# A nanobody against the RelE toxin

The target was the addiction module toxin RelE from a Chromatiales bacterium, possibly just one domain of the protein. The site lay mainly across the faces of its helices, beside a strand and a loop.

Target sequence: MKLSFTSRASDDVQSIARFYARLHRSLGVDFINELYRTVSHLPANPELAPRVFRAYRRLTLRRFPYYVIYRIDREANLIRIAAVFHQHRRPDDWRGRVEEPTATYKITRIAA

Starting nanobody: EVQLVESGGGLVQAGDSLRLSCTASGRTDDILPTAWFRQAPGKEREFVSVIFPEFGVTDYADSVRGRFSISADSAKNTVYLQMNSLKPEDTAVYYCAVGGKSSGYFSKSEKDMQHWGQGTQVTVSS

In silico complex, binder last:
């Protein structure tokens, strides 16, 4: 099973990494590494996190105060990452995003 | 299987510039983060620079920061390392590498890299 980020989820990651890089030059890559470490378990264990809204599930990053919102698309054999949100944000902020018609996805290979 | 080919190495004088290229083939639609490492004679392989093209994020070893610049051309599946203001201390074999297959994270340690190029020699004379 492969990983896929929506365009908006990729934008989330880019914005967060840029924010941390402005605080300290190495923190942007540290955030990307923690994200990769966290989501790399999903291809082998797609149901790692419980559902929190419809088909969507929520993972927590250990070293950064962010959640990863994802769903399993078994027909496409994909793990679809829909959002990366700060843990103090309300769930409604990402729920509105996933209720939008047809999200645009990029095929991003993060190691299985 | 990913195959990586470096090019652009050579013999130059201190203060000169070189641009190295790393072209990926094989699993080209699945390019992971790409890094440059170097190994000077009698030394361990060390991290130089990394790029995450999907997110526009880069990083550098302190010894090269401000002198080296990493970039990507996704249409050509190629990553470049622009090396300016070269010093004799930059003399090494330069390797490109792609992030670990099993964990999906980038480490500045060579042991977490899954695929390596053959290396290209850069020699900077004083």
């Amino acid at each position: 099973m492969k990983l896929s980020f929506t365009s908006r989820a990729s934008d989330d990651v880019q914005s967060i990494a840029r924010f941390y890089a402005r605080l300290h030059r190495s923190l942007g890559v540290d955030f990307i590494n923690e994200l990769y470490r966290t989501v790399s378990h999903l291809p082998a264990n797609p149901e790692l996190a419980p559902r929190v809204f419809r088909a969507y599930r929520r993972l927590t990053l250990r070293r950064f105060p962010y959640y990863v919102i994802y769903r399993i698309d078994r027909e496409a054999n994909l793990i679809r990452i829909a959002a990366v949100f700060h843990q103090h944000r309300r769930p409604d902020d990402w729920r509105g995003r996933v209720e939008e018609p047809t999200a645009t996805y990029k095929i991003t290979r993060i190691a299985a | 299987e990913v195959q990586l080919v470096e090019s652009g190495g050579g013999l130059v004088q201190a203060g000169d510039s070189l641009r190295l290229s790393c072209t990926a083939s094989g699993r080209t639609d699945d390019i992971l983060p790409t890094a440059w490492f170097r190994q000077a004679p009698g030394k361990e392989r060390e991290f130089v620079s990394v790029i995450f093209p999907e997110f526009g994020v880069t990083d550098y070893a302190d010894s090269v920061r401000g002198r080296f610049s990493i970039s990507a051309d996704s249409a050509k599946n190629t990553v470049y390392l622009q090396m300016n203001s070269l010093k004799p201390e930059d003399t090494a074999v330069y390797y490109c590498a792609v992030g670990g297959k099993s964990s999906g994270y980038f480490s500045k340690s060579e042991k977490d890299m899954q695929h390596w190029g053959q290396g290209t020699q850069v020699t900077v004379s004083s």

Binding effects were predicted from modelled interfaces, so every structure and outcome here was computed rather than measured. Numbering is sequential along each chain, and edits always refer to the binder.

In the starting design, CDR2 residues F52, F55, V57 and D59 covered a largely hydrophobic target surface that included V13, V29, I32 and Y36. The binder's Y105 and F106, in CDR3, met target N33, and framework D62 formed a salt bridge with target R25.

## CDR3 beside target Y36 and S40

The first trial was S102A/G104S. Binder S102 had no steady contact, and G104 only grazed target Y36. The pair was likely a setback for predicted binding. The variant could not be placed with confidence, so neither the pose nor the blame could be assigned, and the starting design remained the running best.

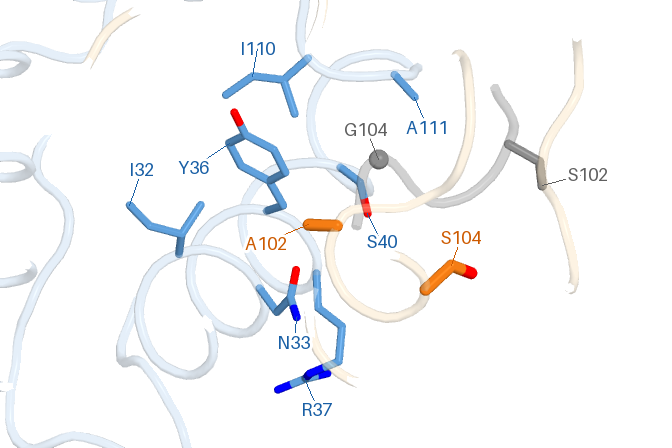
S102A/G104S laid onto the earlier pose near target N33, Y36, R37 and S40, with old side chains gray, new ones orange and target residues blue. These views use one predicted model apiece and draw its polar contacts as dashes; some don't hold up in repeat predictions, and the text doesn't count them.

Trial 2, S102Y/S103G, changed the same unengaged serine and its neighbour, which brushed target Y36 and S40. In the prediction, it outperformed the running best. The pose shifted, and Y102 lay against target L3, Y36, V39 and S40, with a backbone hydrogen bond to S40. G103 still skimmed S40, while binder D59 eased off target V29. The ring probably reached surface that serine could not, though the glycine may have helped the loop turn. Both edits were carried forward.

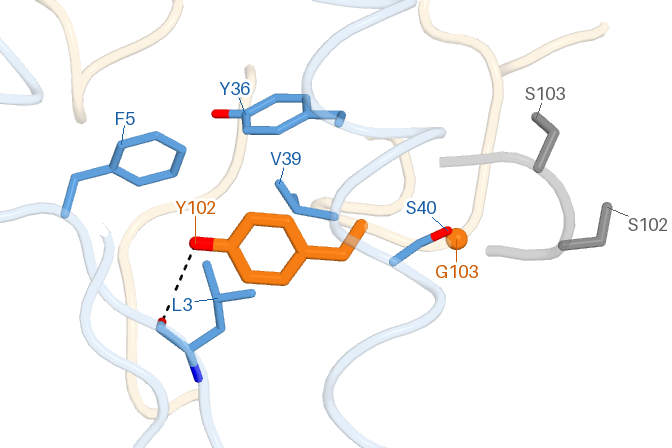
S102Y/S103G with target L3, F5, Y36, V39 and S40, the old binder laid onto the new pose.

Trial 3 combined D59I/Y102R. Binder D59 had only slight contact with target R25 and V29, while Y102 held the patch just described. The takeaway was that predicted binding deteriorated. In a shifted pose, I59 rested on target G28 and V29, but R102 found no steady partner. Binder Y105 and F106 gained contacts as F52, E54 and F55 lost some. A flexible, charged chain may have suited that patch poorly, although the two edits could not be separated.

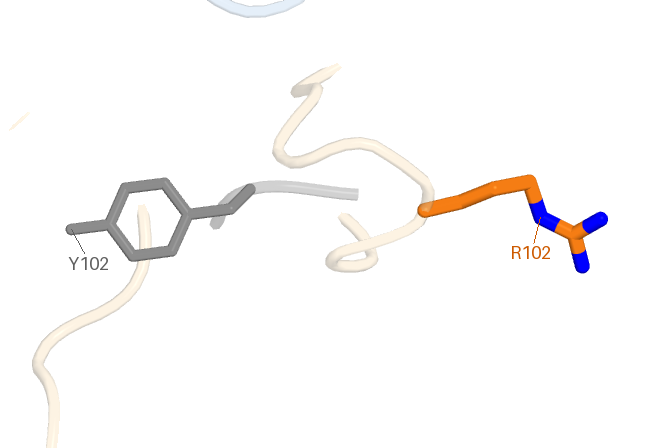
Y102R, the old binder laid onto the new pose, with no target residue close enough to draw.

## The CDR loops around target Y36

Trial 4 was F55K/K101Y. Binder F55 sat among target F5, S10, V13, I32 and Y36, with a backbone hydrogen bond to Q14, and K101 leaned on Y36. The model expected binding to fall steeply. No reliable pose emerged. Burying a charge among mostly nonpolar neighbours would be costly, but the tyrosine could also have contributed.

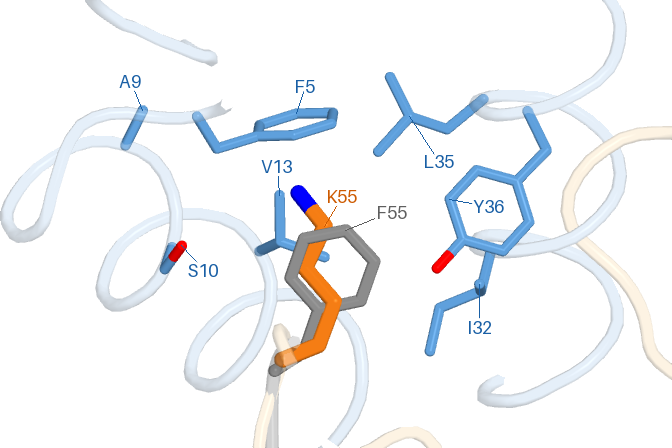
F55K laid onto the earlier pose, among target F5, S10, V13, I32 and Y36.

Trial 5 made Y102P alone, replacing the ring that lay on target L3, Y36, V39 and S40. Binding-wise, the variant was predicted to be impaired. The pose moved, binder D59 returned to target V29, and P102 merely grazed A111 and A112 at the target's C-terminus. Proline lacks tyrosine's reach and restricts the backbone, and either could explain the loss.

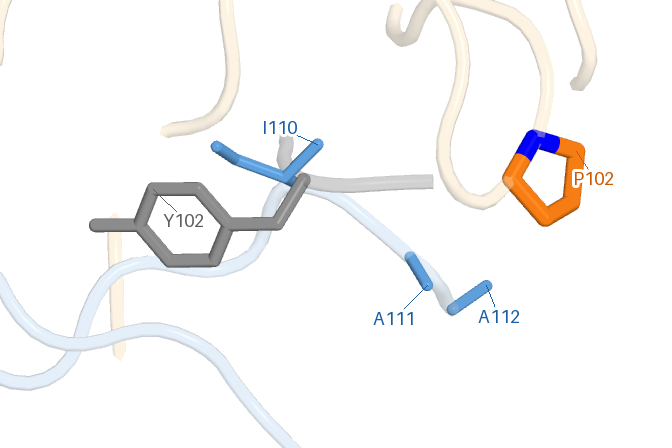
Y102P near target I110, A111 and A112, the old binder laid onto the new pose.

Trial 6 paired P33N/F55M. Binder P33 lightly touched target Y36, and F55 occupied its pocket between F5, S10, V13, I32 and Y36. Predicted binding went down sharply. N33 of the binder made no steady contact, while M55 kept target V13, I32 and Y36 but lost F5, S10 and the bond to Q14. In the shifted pose, binder L32 reached target Y36, F52 left it, and E54 left F5. Methionine perhaps filled the pocket less well than a flat ring, though losing proline might also have disturbed CDR1.

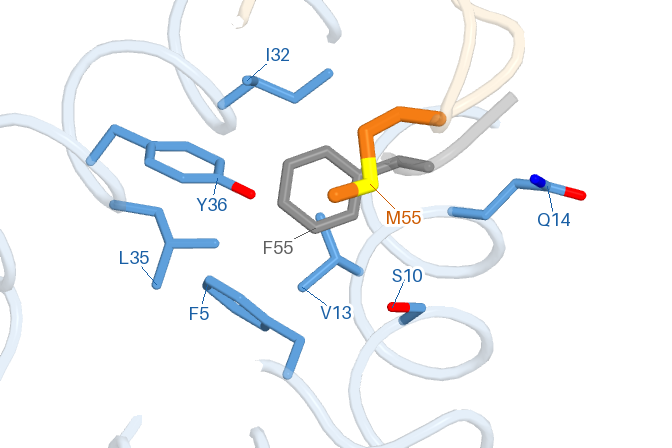
F55M with target F5, S10, V13, Q14, I32 and Y36.

## The helical face around target V29, I32 and N33

Trial 7 was V57F/G100D. Binder V57 contacted target Q14, A17 and I32, and G100 had no steady partner. The pair was likely an improvement in modelled binding. F57 spread over target A17, R18, A21, G28, V29 and I32, and binder G56 gained a backbone hydrogen bond to Q14. D100 remained unengaged. Alanines and glycine leave a shallow hollow on a helical surface, which a ring could plausibly fill, though this trial alone did not apportion the gain. Both edits entered the running best.

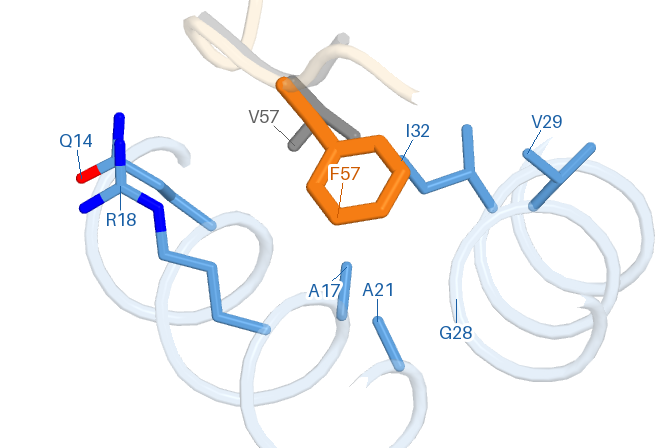
V57F with target Q14, A17, R18, A21, G28, V29 and I32.

Trial 8, F106N, changed a residue whose contact was a backbone hydrogen bond to target N33. Set against the running best, it came out ahead in the prediction. N106 only brushed that asparagine, binder S107 now hydrogen-bonded to it, and Y105 stopped packing against it. The phenyl ring had made no steady contact of its own, so a smaller polar residue may have let the loop settle differently. The edit was kept.

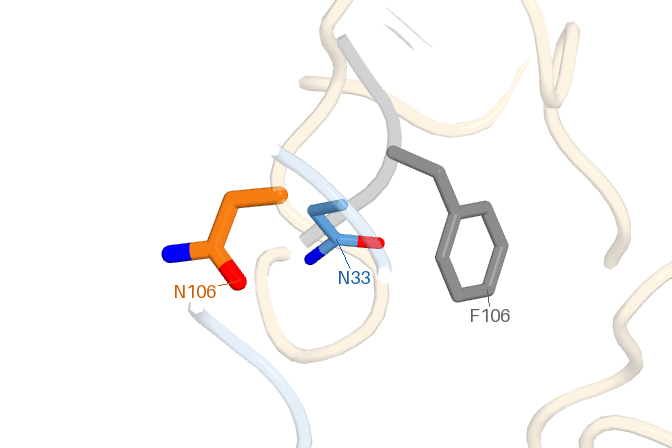
F106N beside target N33.

In trial 9, F52L replaced a ring that bridged target V29, I32 and Y36. The upshot was a large deterioration in predicted binding. L52 kept V29 and I32 but not Y36. Binder E54 lost target F5, F55 lost its bond to Q14, and F57 lost A21; new contacts from binder D59, R65 and Y102 did not compensate. The ring probably both covered Y36 and held the rest of CDR2 in register.

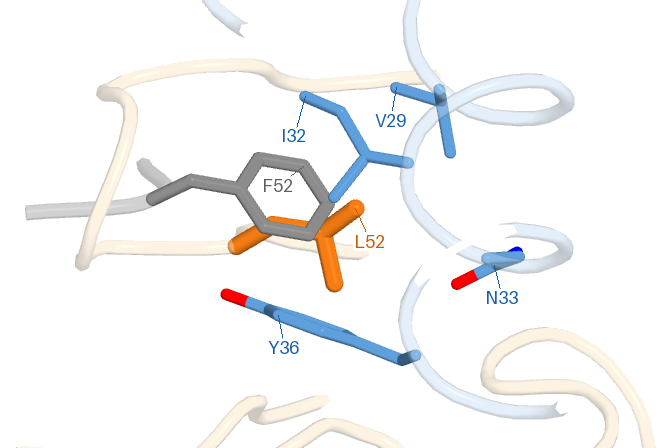
F52L with target V29, I32, N33 and Y36.

## Binder positions 102 and 54, flanking target Y36

Trial 10 was Y102N. By then the tyrosine lay on target Y36 and S40, keeping its backbone bond to S40. Here the model expected binding to fall. N102 made no steady contact, binder K101 came off target Y36, and S107 lost its bond to N33. Like serine, arginine and proline, asparagine failed to engage this patch, which suggested a need for a broad ring.

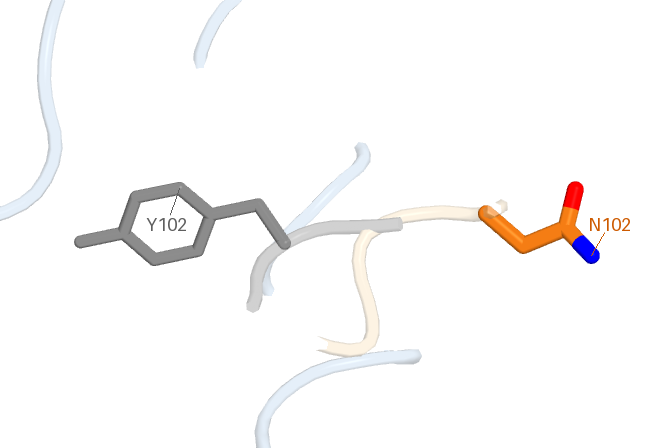
Y102N, the old binder laid onto the new pose, with no target residue near enough to show.

Trial 11 combined E54Q/G99A. Binder E54 rested on target F5 and hydrogen-bonded to Y36, whereas G99 had no steady contact. In terms of predicted binding, the variant was impaired. Q54 kept the hydrogen bond but traded F5 for target T108, A99 stayed unengaged, and binder K101 lost Y36. These modest changes did not clearly explain the result; alanine may have constrained the base of CDR3.

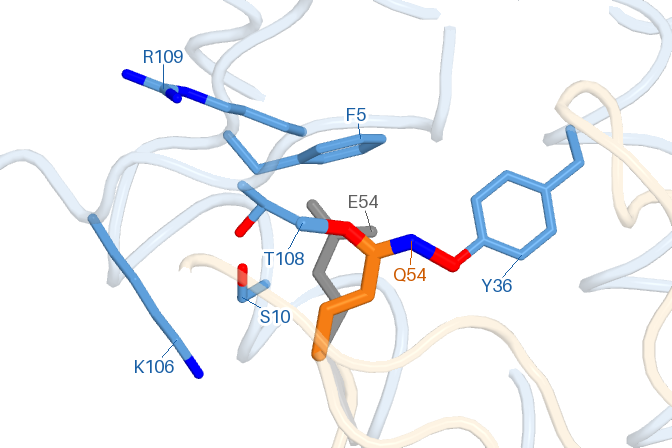
E54Q with target F5, S10, Y36, K106, T108 and R109.

## Binder position 57 between the helices

Trial 12 was P53V/F57V. Binder P53 had no steady contact, while F57 covered target A17, R18, A21, G28, V29 and I32. Predicted binding went down a long way. V57 retained only I32, and V53 engaged nothing. As the pose shifted, binder E54 exchanged target F5 and Y36 for a hydrogen bond to S10, I31 met F5 and Y36, and D62 lost its packing on R25. The uncovered helical surface was a likely cause, with the proline's part unresolved.

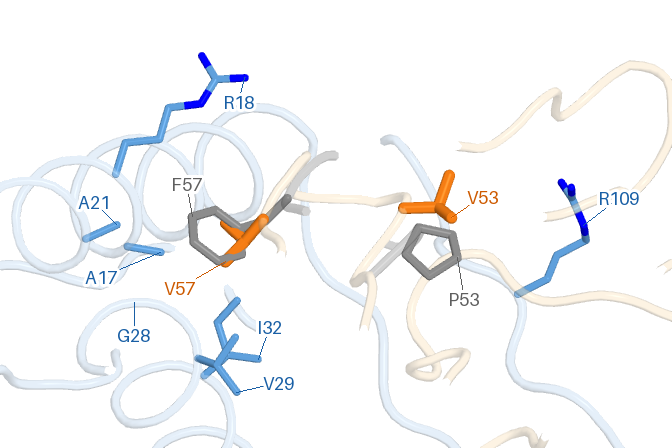
P53V/F57V with target A17, R18, A21, G28, V29 and I32.

Trial 13 made F57V by itself, removing the ring from that same surface. This was likely a major setback for modelled binding. Valine again reached only target I32, and the pose shifted, bringing binder R65 against target R25. Because D100 was still present, the result pointed to phenylalanine as the main source of the gain in trial 7.

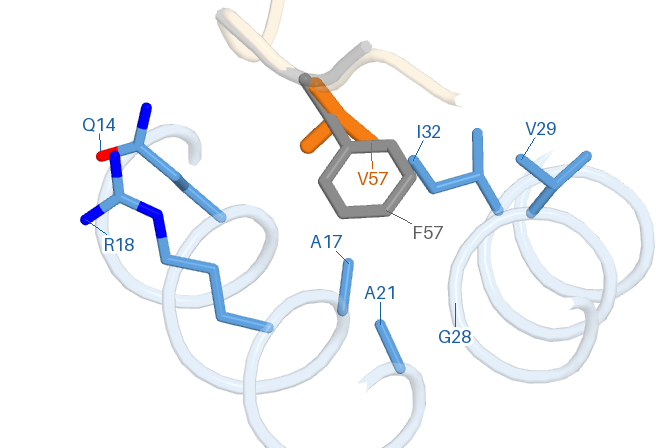
F57V with target Q14, A17, R18, A21, G28, V29 and I32.

## CDR2 beside target F5 and S10

Trial 14 was E54Q/K101I. Both old residues met target Y36, E54 through a hydrogen bond and K101 by packing, and E54 also lay on F5. The variant roughly matched the running best in the prediction. Q54 kept target F5, touched target K106 and hydrogen-bonded to S10 instead. I101 still contacted Y36, and binder Y102 reached target P43. Neither charge seemed essential, unless the effects cancelled. The edits were not adopted.

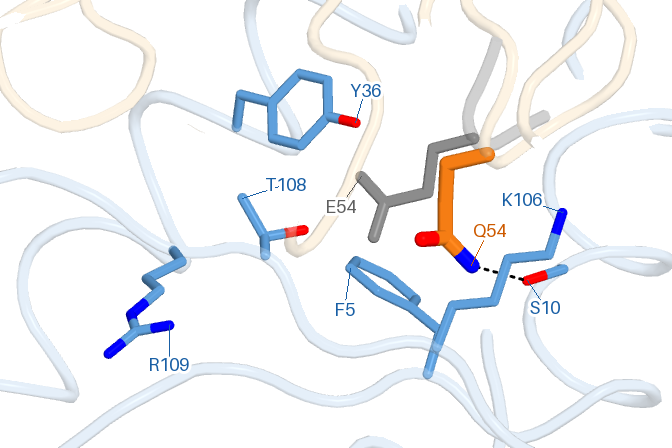
E54Q from trial 14, with target F5, S10, Y36 and K106.

Trial 15, E54Q/M113Y, changed the glutamate on target F5 and Y36 together with a methionine that had no steady contact. The takeaway was that predicted binding held steady. Q54 again rested on F5 and bonded to S10, and Y113 stayed unengaged. Binder I31 gained target F5 and Y36, while D62 and K101 lost their packing on R25 and Y36, respectively. The running best stayed as it was. Two neutral results with glutamine suggested that G99A lay behind the loss in trial 11, although it was never tried alone.

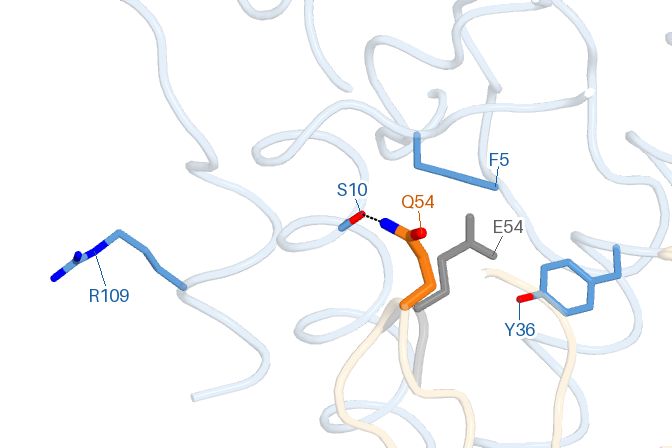
E54Q from trial 15, with target F5, S10, Y36 and R109.

Trial 16, F55Y, added a hydroxyl to the ring enclosed by target F5, S10, V13, I32 and Y36, at the position that bonded through its backbone to Q14. The model expected binding to fall sharply. It produced no trustworthy pose, so the reason remained an inference: the pocket probably had neither room nor a suitable partner for the hydroxyl. A snug, nonpolar pocket would also fit the lysine and methionine results.

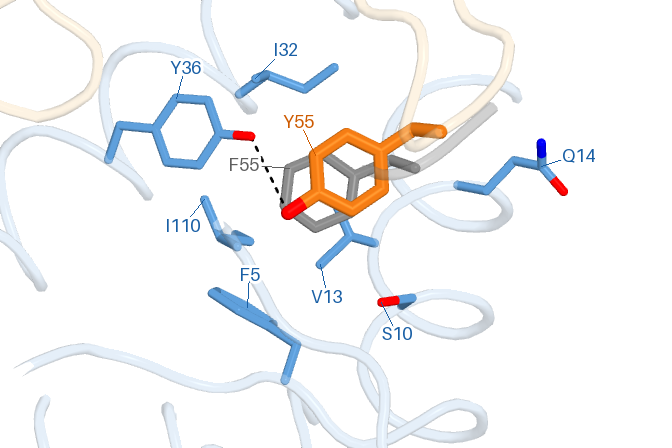
F55Y laid among target F5, S10, V13, Q14, I32 and Y36.

## The whole interface

The best design overall came from trial 8 and carried V57F/G100D/S102Y/S103G/F106N. It was predicted to bind far better than the start, with a confidently modelled interface.

Final nanobody: EVQLVESGGGLVQAGDSLRLSCTASGRTDDILPTAWFRQAPGKEREFVSVIFPEFGFTDYADSVRGRFSISADSAKNTVYLQMNSLKPEDTAVYYCAVGDKYGGYNSKSEKDMQHWGQGTQVTVSS

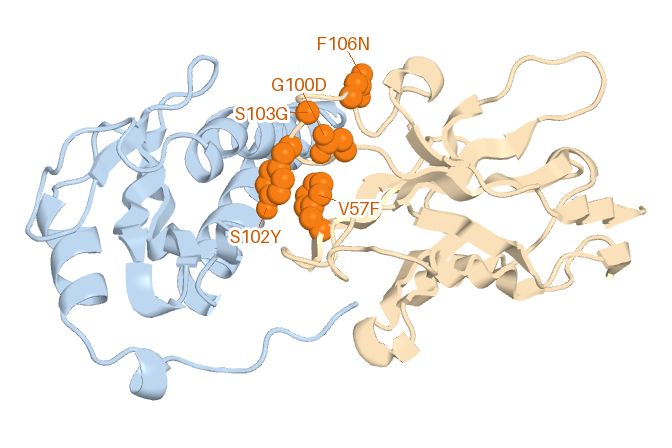
The final complex, target pale blue and binder pale orange, with side chains that differ from the start shown as orange spheres.

The predictions favored an interface carried by four aromatic binder residues. F52 bridged target V29, I32 and Y36; F55 filled the pocket by F5 and V13; F57 covered the hollow at A17, A21 and G28; and Y102 lay on Y36 and S40. Around them, the favored design had hydrogen bonds to target Q14, N33, Y36 and S40, and a salt bridge from binder D62 to R25. Asparagine was preferred to phenylalanine at binder position 106, while 54, 101 and 113 appeared more tolerant.

What the predictions disfavored was giving up those rings: leucine at 52, valine at 57, and proline or asparagine at 102 each lowered expected binding on their own. At 55 even tyrosine was poorly tolerated, so the modelled preference there was for phenylalanine itself.